# Tuning a minibinder against a NIPSNAP domain

The target is a NIPSNAP domain-containing protein from Actinomycetes, possibly a single domain of it. Its binding site spans a helical surface and neighboring strands.

Target sequence: MIYEVREYVAVPGRLPAIIKLFREVTLPLFDRHGMKVVSVGRTSFGDNSFNELVYVLQFSDLAELDAKWTAFLGDDDWADALSTYEADGPLHQSIRRRLVDPSPFSDA

The starting design, a 73-residue minibinder: SSPFVRSLDFDEAAFERFFVANKDNKELLLQYLDREFDRLVRTTNGGNLTPGQKDQIFFFLIRVYVKYAEKYQ

The target's helical side runs from Leu62 to Leu73, while its strands contribute residues including Arg6, Arg97 and Leu99. The binder meets both mainly through its fourth helix.

All structures here are computed models of the complex, and the outcomes drawn from them are predictions, not measurements. Each candidate alters the running best, initially the starting design, and is compared with it.

## D55E

Q: What happens when D55E lengthens an acidic side chain on helix 4?

A: The candidate underperforms in silico and is set aside. Binder Asp55 forms salt bridges with target Arg6 and Arg97. Glutamate keeps the charge, so its extra length may be the problem, though there is no reliable model of its contacts.

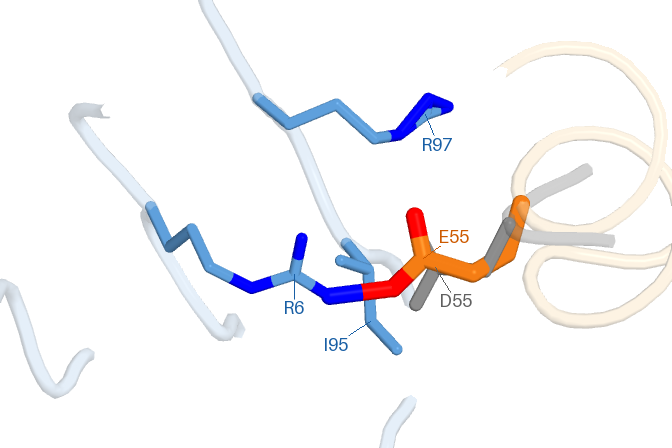
D55E near target Arg6 and Arg97, with the old side chain gray, the new one orange and target residues blue. Throughout, dashed lines are the polar contacts of just the one model drawn; the text goes by what most predictions agree on, which may be fewer bonds.

## D55Q

Q: How does a neutral amide, D55Q, fare there?

A: It is expected to reduce affinity, so Asp55 stays. Glutamine can hydrogen-bond but cannot form salt bridges with the target arginines. Its placement is uncertain, but together with D55E it suggests a preference for a short acid.

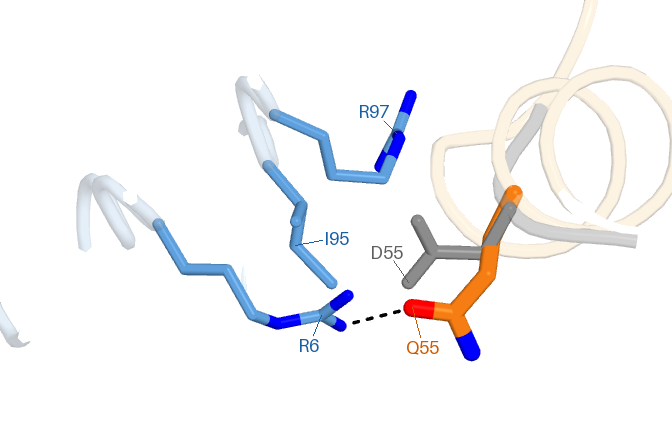
D55Q beside target Arg6, Ile95 and Arg97.

## F59M

Q: What does F59M, swapping a ring for a flexible chain on helix 4, do?

A: It underperforms in silico and is dropped. Binder Phe59 rests against target Leu65, Trp69 and Leu73. Methionine may cover this hydrophobic patch less well, although the model is too uncertain to show it.

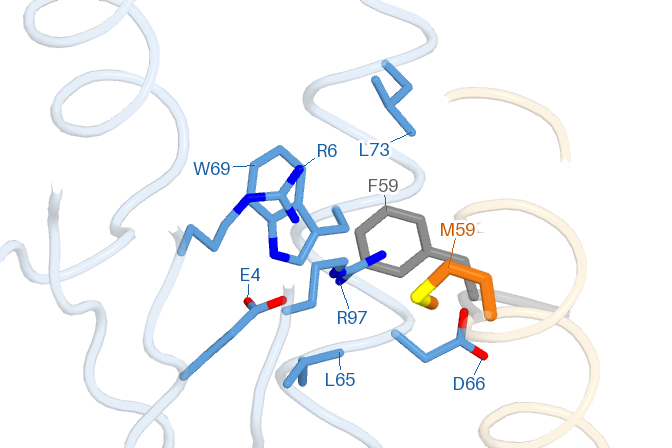
F59M near target Leu65, Trp69 and Leu73.

## F58V+F59Y+E70Q

Q: How does F58V+F59Y+E70Q, all on helix 4, compare?

A: It underperforms badly in silico, and the starting design stands. Binder Phe58 lies against target Arg97 and Leu99, while Glu70 only grazes target Ala63. Valine shortens the reach of position 58, and tyrosine brings a hydroxyl to the hydrophobic patch. Either could hurt, but no dependable complex emerges and the effects cannot be separated.

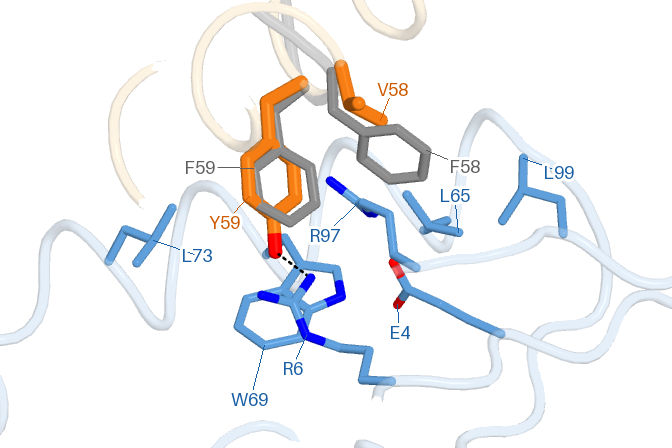
F58V and F59Y with target Leu65, Trp69, Arg97 and Leu99.

## N22H+N45G+A69V

Q: What about N22H+N45G+A69V, in helix 2, a loop and helix 4 respectively?

A: Predicted affinity is about the same, and the changes are not kept. None of these positions holds a lasting contact with the target, before or after. Binder Phe59 picks up a contact with target Arg6, without evident benefit.

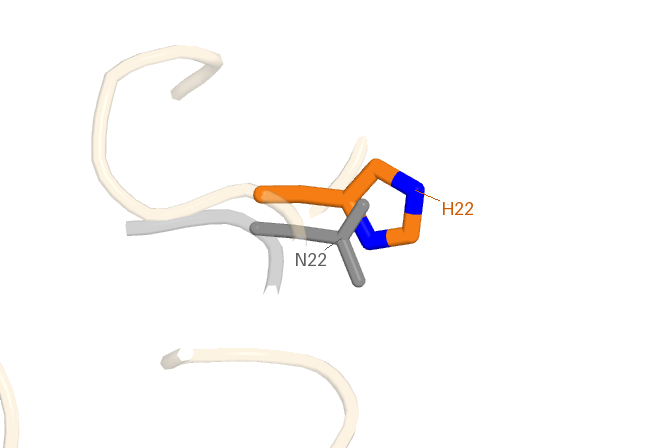
N22H, with no target residue close enough to draw.

## I62G

Q: What follows when I62G removes a side chain from the middle of helix 4?

A: A large loss of affinity is expected, so Ile62 stays. This binder residue nestles against target Leu65 and Leu99. Glycine offers nothing to pack with and tends to loosen helices, which may explain why the candidate cannot be placed reliably.

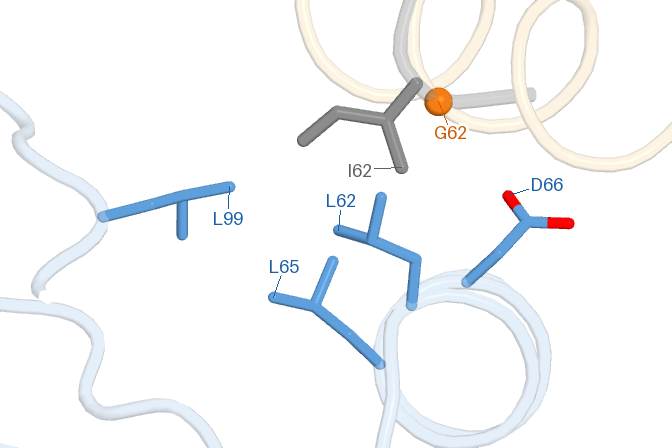
I62G near target Leu62, Leu65 and Leu99.

## D55R+F59L+R63K

Q: How does helix 4 respond to D55R+F59L+R63K?

A: The candidate underperforms by a wide margin in silico and is discarded. Binder Arg63 pairs with target Asp66 and hydrogen-bonds to target Thr70, and lysine preserves its charge. However, D55R puts a positive charge where target Arg6 and Arg97 had an acidic partner, and F59L removes a ring. Repulsion and poorer packing are plausible, but no trustworthy structure confirms either.

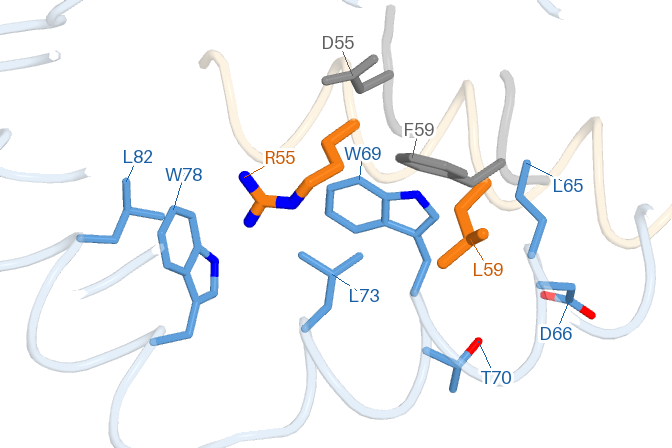
D55R and F59L, with target Leu65, Trp69 and Leu73 among the residues drawn.

## K54E

Q: What does reversing a charge on helix 4 with K54E do?

A: It is expected to enhance affinity greatly and becomes the running best. Binder Lys54 only brushes target Arg97, which shares its positive charge, whereas Glu54 forms a salt bridge with it. Binder Asp55 loses its packing against that arginine but keeps its salt bridges. Turning repulsion into attraction probably explains the gain.

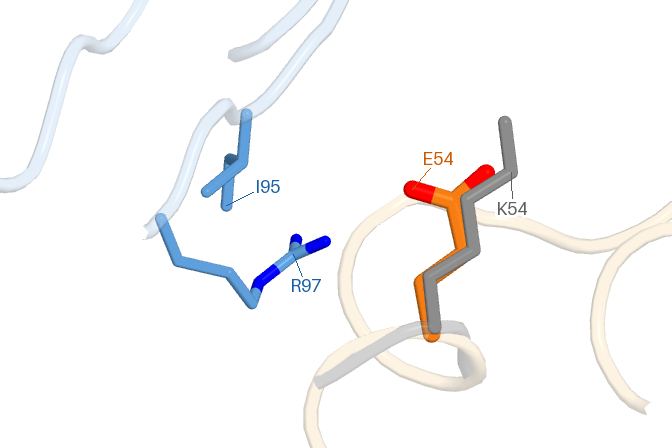
K54E beside target Ile95 and Arg97.

## E54D+F59M+V66H

Q: With Glu54 in place, how does E54D+F59M+V66H on helix 4 fare?

A: It underperforms heavily in silico and is dropped. It shortens the acid that reaches target Arg97, repeats the unfavorable F59M, and puts polar histidine where binder Val66 meets target Leu62 and Ala63. Any of these could contribute, and the new contacts cannot be modeled with confidence.

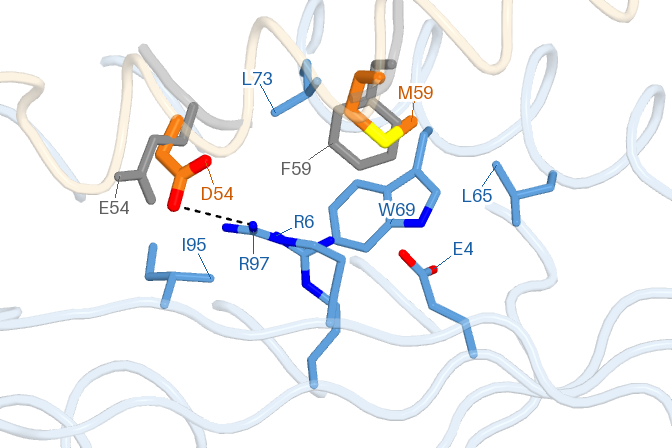
E54D and F59M with target Leu65, Trp69 and Arg97.

## F58V

Q: What does F58V do on its own?

A: It is expected to reduce affinity sharply and is not kept. Valine still touches target Arg97 but no longer reaches target Leu99. Binder Phe59 also loses target Leu65, and binder Ile62 loses target Leu99, suggesting that bulk at position 58 helps seat the neighboring side chains.

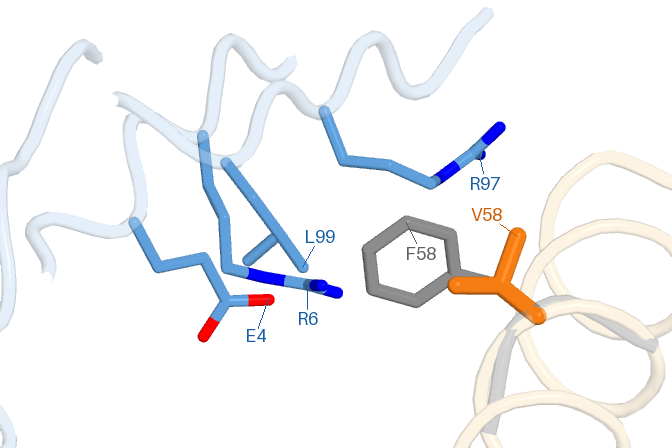
F58V near target Arg97 and Leu99.

## Y65F

Q: Does removing a hydroxyl from helix 4 with Y65F matter?

A: The candidate ties roughly with the running best in silico, so Tyr65 remains. Either ring lies against target Leu62, and the hydroxyl seems dispensable. Binder Pro51 gains a contact with target His92, to no clear effect.

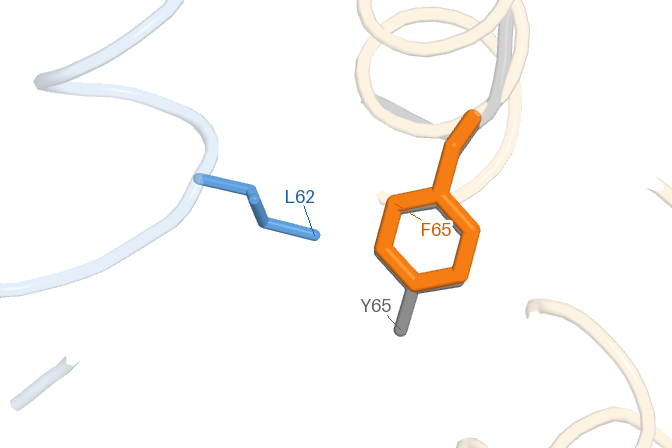
Y65F beside target Leu62.

## F58W

Q: What happens when F58W enlarges the ring at position 58?

A: It outperforms the running best in silico and is carried forward. Trp58 keeps the packing against target Arg97 and Leu99, extends it to target Arg98, and hydrogen-bonds to target Glu4. Binder Pro51 now meets target His92, and binder Ile62 meets target Leu62. A broad indole ring with an NH donor appears to suit this partly polar strand surface.

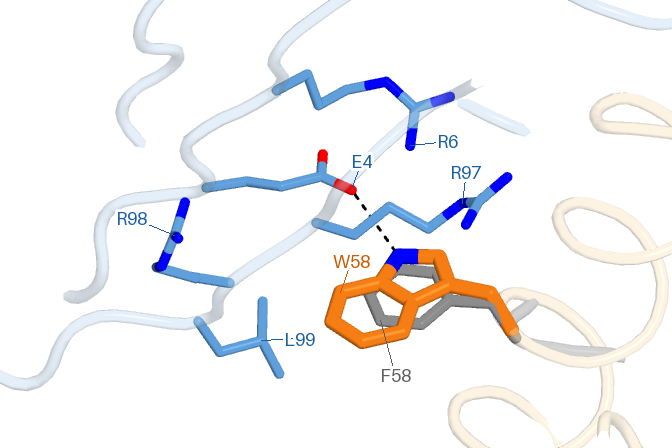
F58W with target Glu4, Arg97, Arg98 and Leu99.

## T43S

Q: What is the effect of trimming a methyl group from helix 3 with T43S?

A: Affinity is expected to stay about level, and Thr43 is retained. Neither side chain engages the target consistently, which fits the flat result.

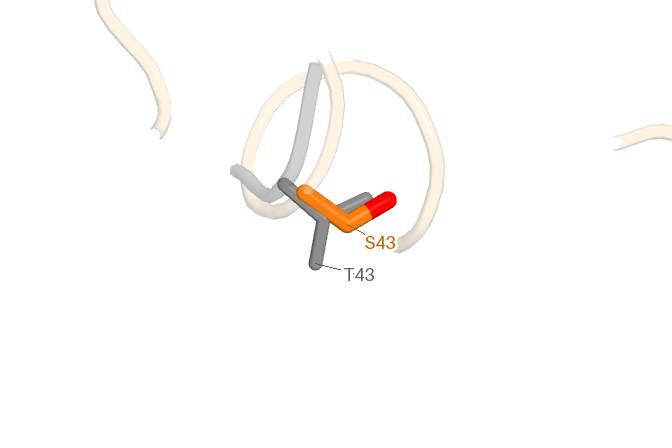
T43S, with no target residue near enough to be shown.

## V66F

Q: How does V66F, an aromatic ring late in helix 4, fare?

A: Predicted affinity falls steeply, so Val66 stays. Valine touches target Leu62 and Ala63, but phenylalanine keeps only the latter. Binder Leu30 and Ile62 also lose target Leu62, as though the ring were prying apart the hydrophobic cluster around it.

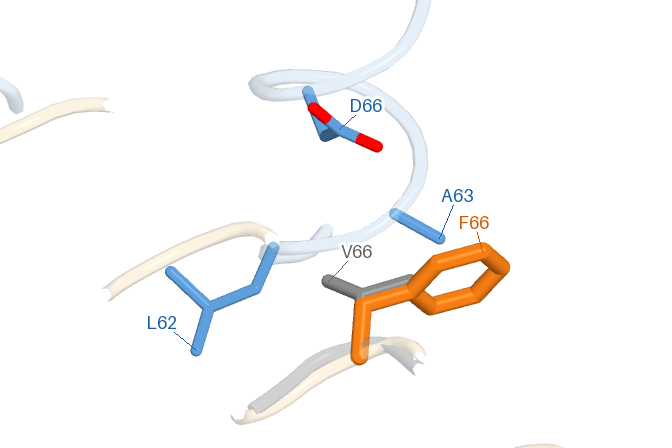
V66F near target Leu62, Ala63 and Asp66.

## I62M+Y65F+E70L

Q: What comes of I62M+Y65F+E70L along helix 4?

A: The combination underperforms in silico and is set aside. Binder Met62 keeps target Leu65 and Leu99 but loses target Leu62, which also parts from binder Leu30. Binder Phe65 packs as tyrosine does, and Leu70 gives up a faint contact with target Ala63. Since Y65F alone is neutral in an earlier background, the other changes are likelier causes.

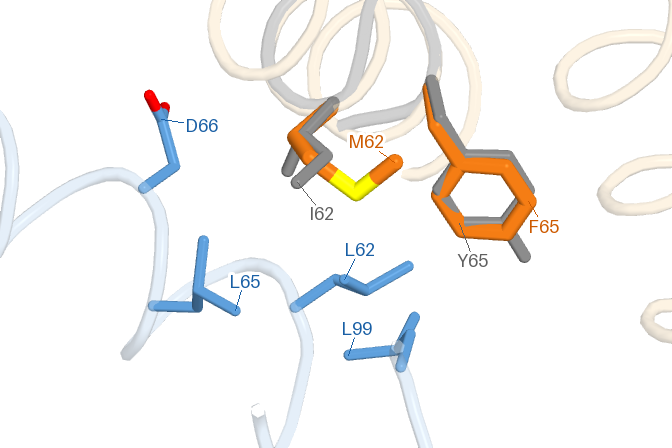
I62M and Y65F with target Leu62, Leu65 and Leu99.

## E54M+D55G+F59L

Q: What if E54M+D55G+F59L replaces both neighboring acids and a ring?

A: Affinity is expected to drop, and the running best stands. The salt bridges to target Arg6 and Arg97 vanish, leaving binder Met54 and Gly55 just skimming the latter. Binder Leu59 holds target Trp69 but loses target Leu65 and Leu73, and binder Leu30 slips off target Leu62. Both charge pairing and packing suffer, so no single change can be blamed.

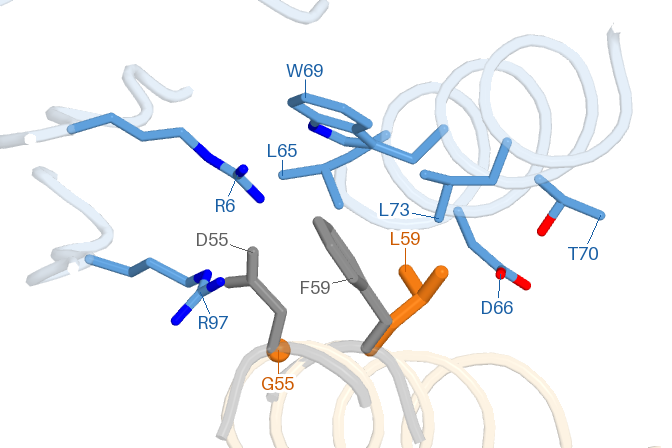
D55G and F59L with target Arg6, Trp69 and Arg97.

## F15Y+N25D+R63K

Q: How does F15Y+N25D+R63K, in helix 2, a loop and helix 4 respectively, compare?

A: It outperforms the running best in silico, and all three changes are kept. Binder positions 15 and 25 have no persistent target contact in either form. Binder Lys63, like the arginine it replaces, packs and forms a salt bridge with target Asp66 and hydrogen-bonds to target Thr70. The contacts do not explain the gain.

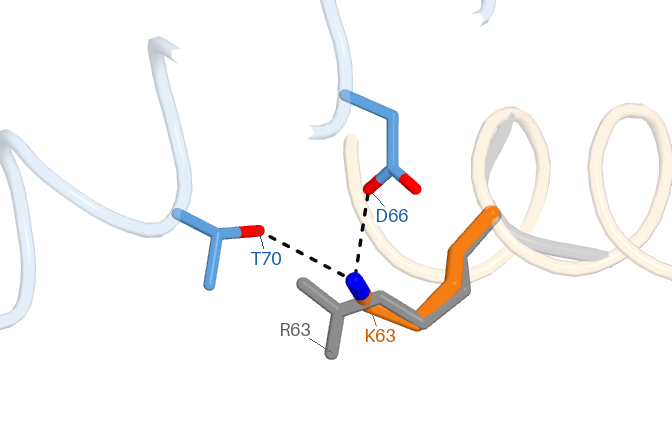
R63K beside target Asp66 and Thr70.

## I62F

Q: What does an aromatic ring in mid-helix, I62F, do?

A: It is expected to reduce affinity and is not adopted. Phenylalanine touches target Leu62, Leu65 and Leu99 just as isoleucine does, but binder Trp58 loses target Leu99. The larger ring may crowd its neighbor.

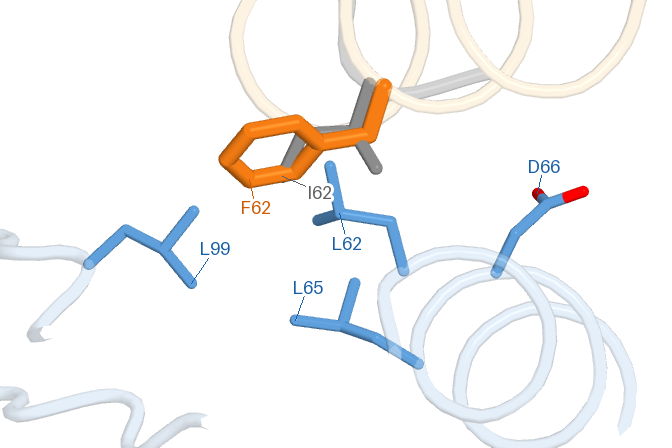
I62F among target Leu62, Leu65 and Leu99.

## I62T

Q: What does a small polar residue there, I62T, do?

A: It underperforms severely in silico, so Ile62 stays. Threonine keeps target Leu62 but loses target Leu65 and Leu99. Although branched like isoleucine, it is probably too short and polar to span these leucines.

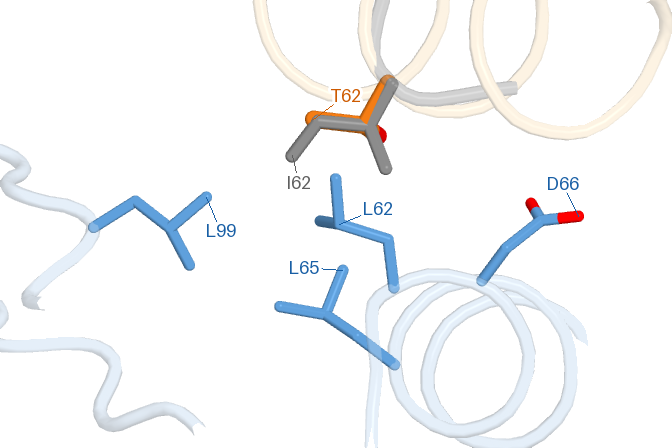
I62T near target Leu62, Leu65 and Leu99.

## The resulting design

The best design overall carries F15Y+N25D+K54E+F58W+R63K. It far outperforms the start in silico, and its interface is modeled with confidence.

Final sequence: SSPFVRSLDFDEAAYERFFVANKDDKELLLQYLDREFDRLVRTTNGGNLTPGQEDQIWFFLIKVYVKYAEKYQ

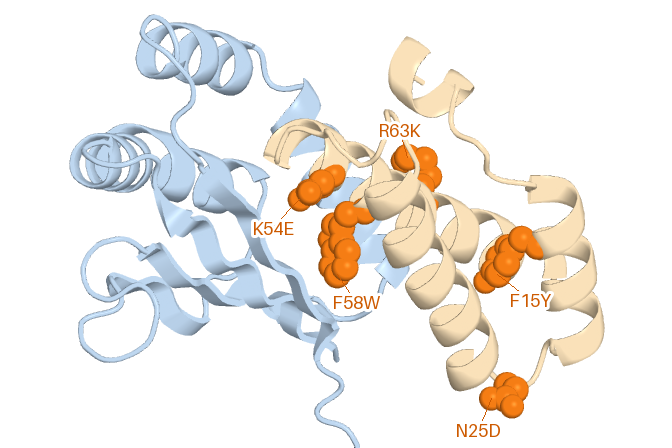
The final complex, with the target pale blue, the binder pale orange and side chains that differ from the start as orange spheres.

## What this target wants from a binder

The predictions favor a helix that presents acids to the target's arginines and well-fitted hydrophobic side chains to its leucines. On the strand side, binder Glu54 pairs with target Arg97, and the shorter Asp55 with target Arg6 and Arg97. Binder position 58 does best with tryptophan, which adds a hydrogen bond to broad packing. Binder Pro51, never varied, lies along target His92 to Ile95 and makes a backbone hydrogen bond to target Arg97.

Toward the helical side, the models prefer binder Phe59 against the patch around target Trp69, isoleucine at binder position 62, and compact valine at 66. Binder Leu30 and either tyrosine or phenylalanine at 65 complete the cluster around target Leu62, while a positive side chain at binder position 63 pairs with target Asp66.

The predictions argue against lysine at binder position 54, longer side chains at 55, valine at 58, methionine at 59, very small or polar residues at 62, and phenylalanine at 62 or 66. Hydrophobic character alone does not appear to be enough: each side chain must fill its space while leaving its neighbors' contacts intact.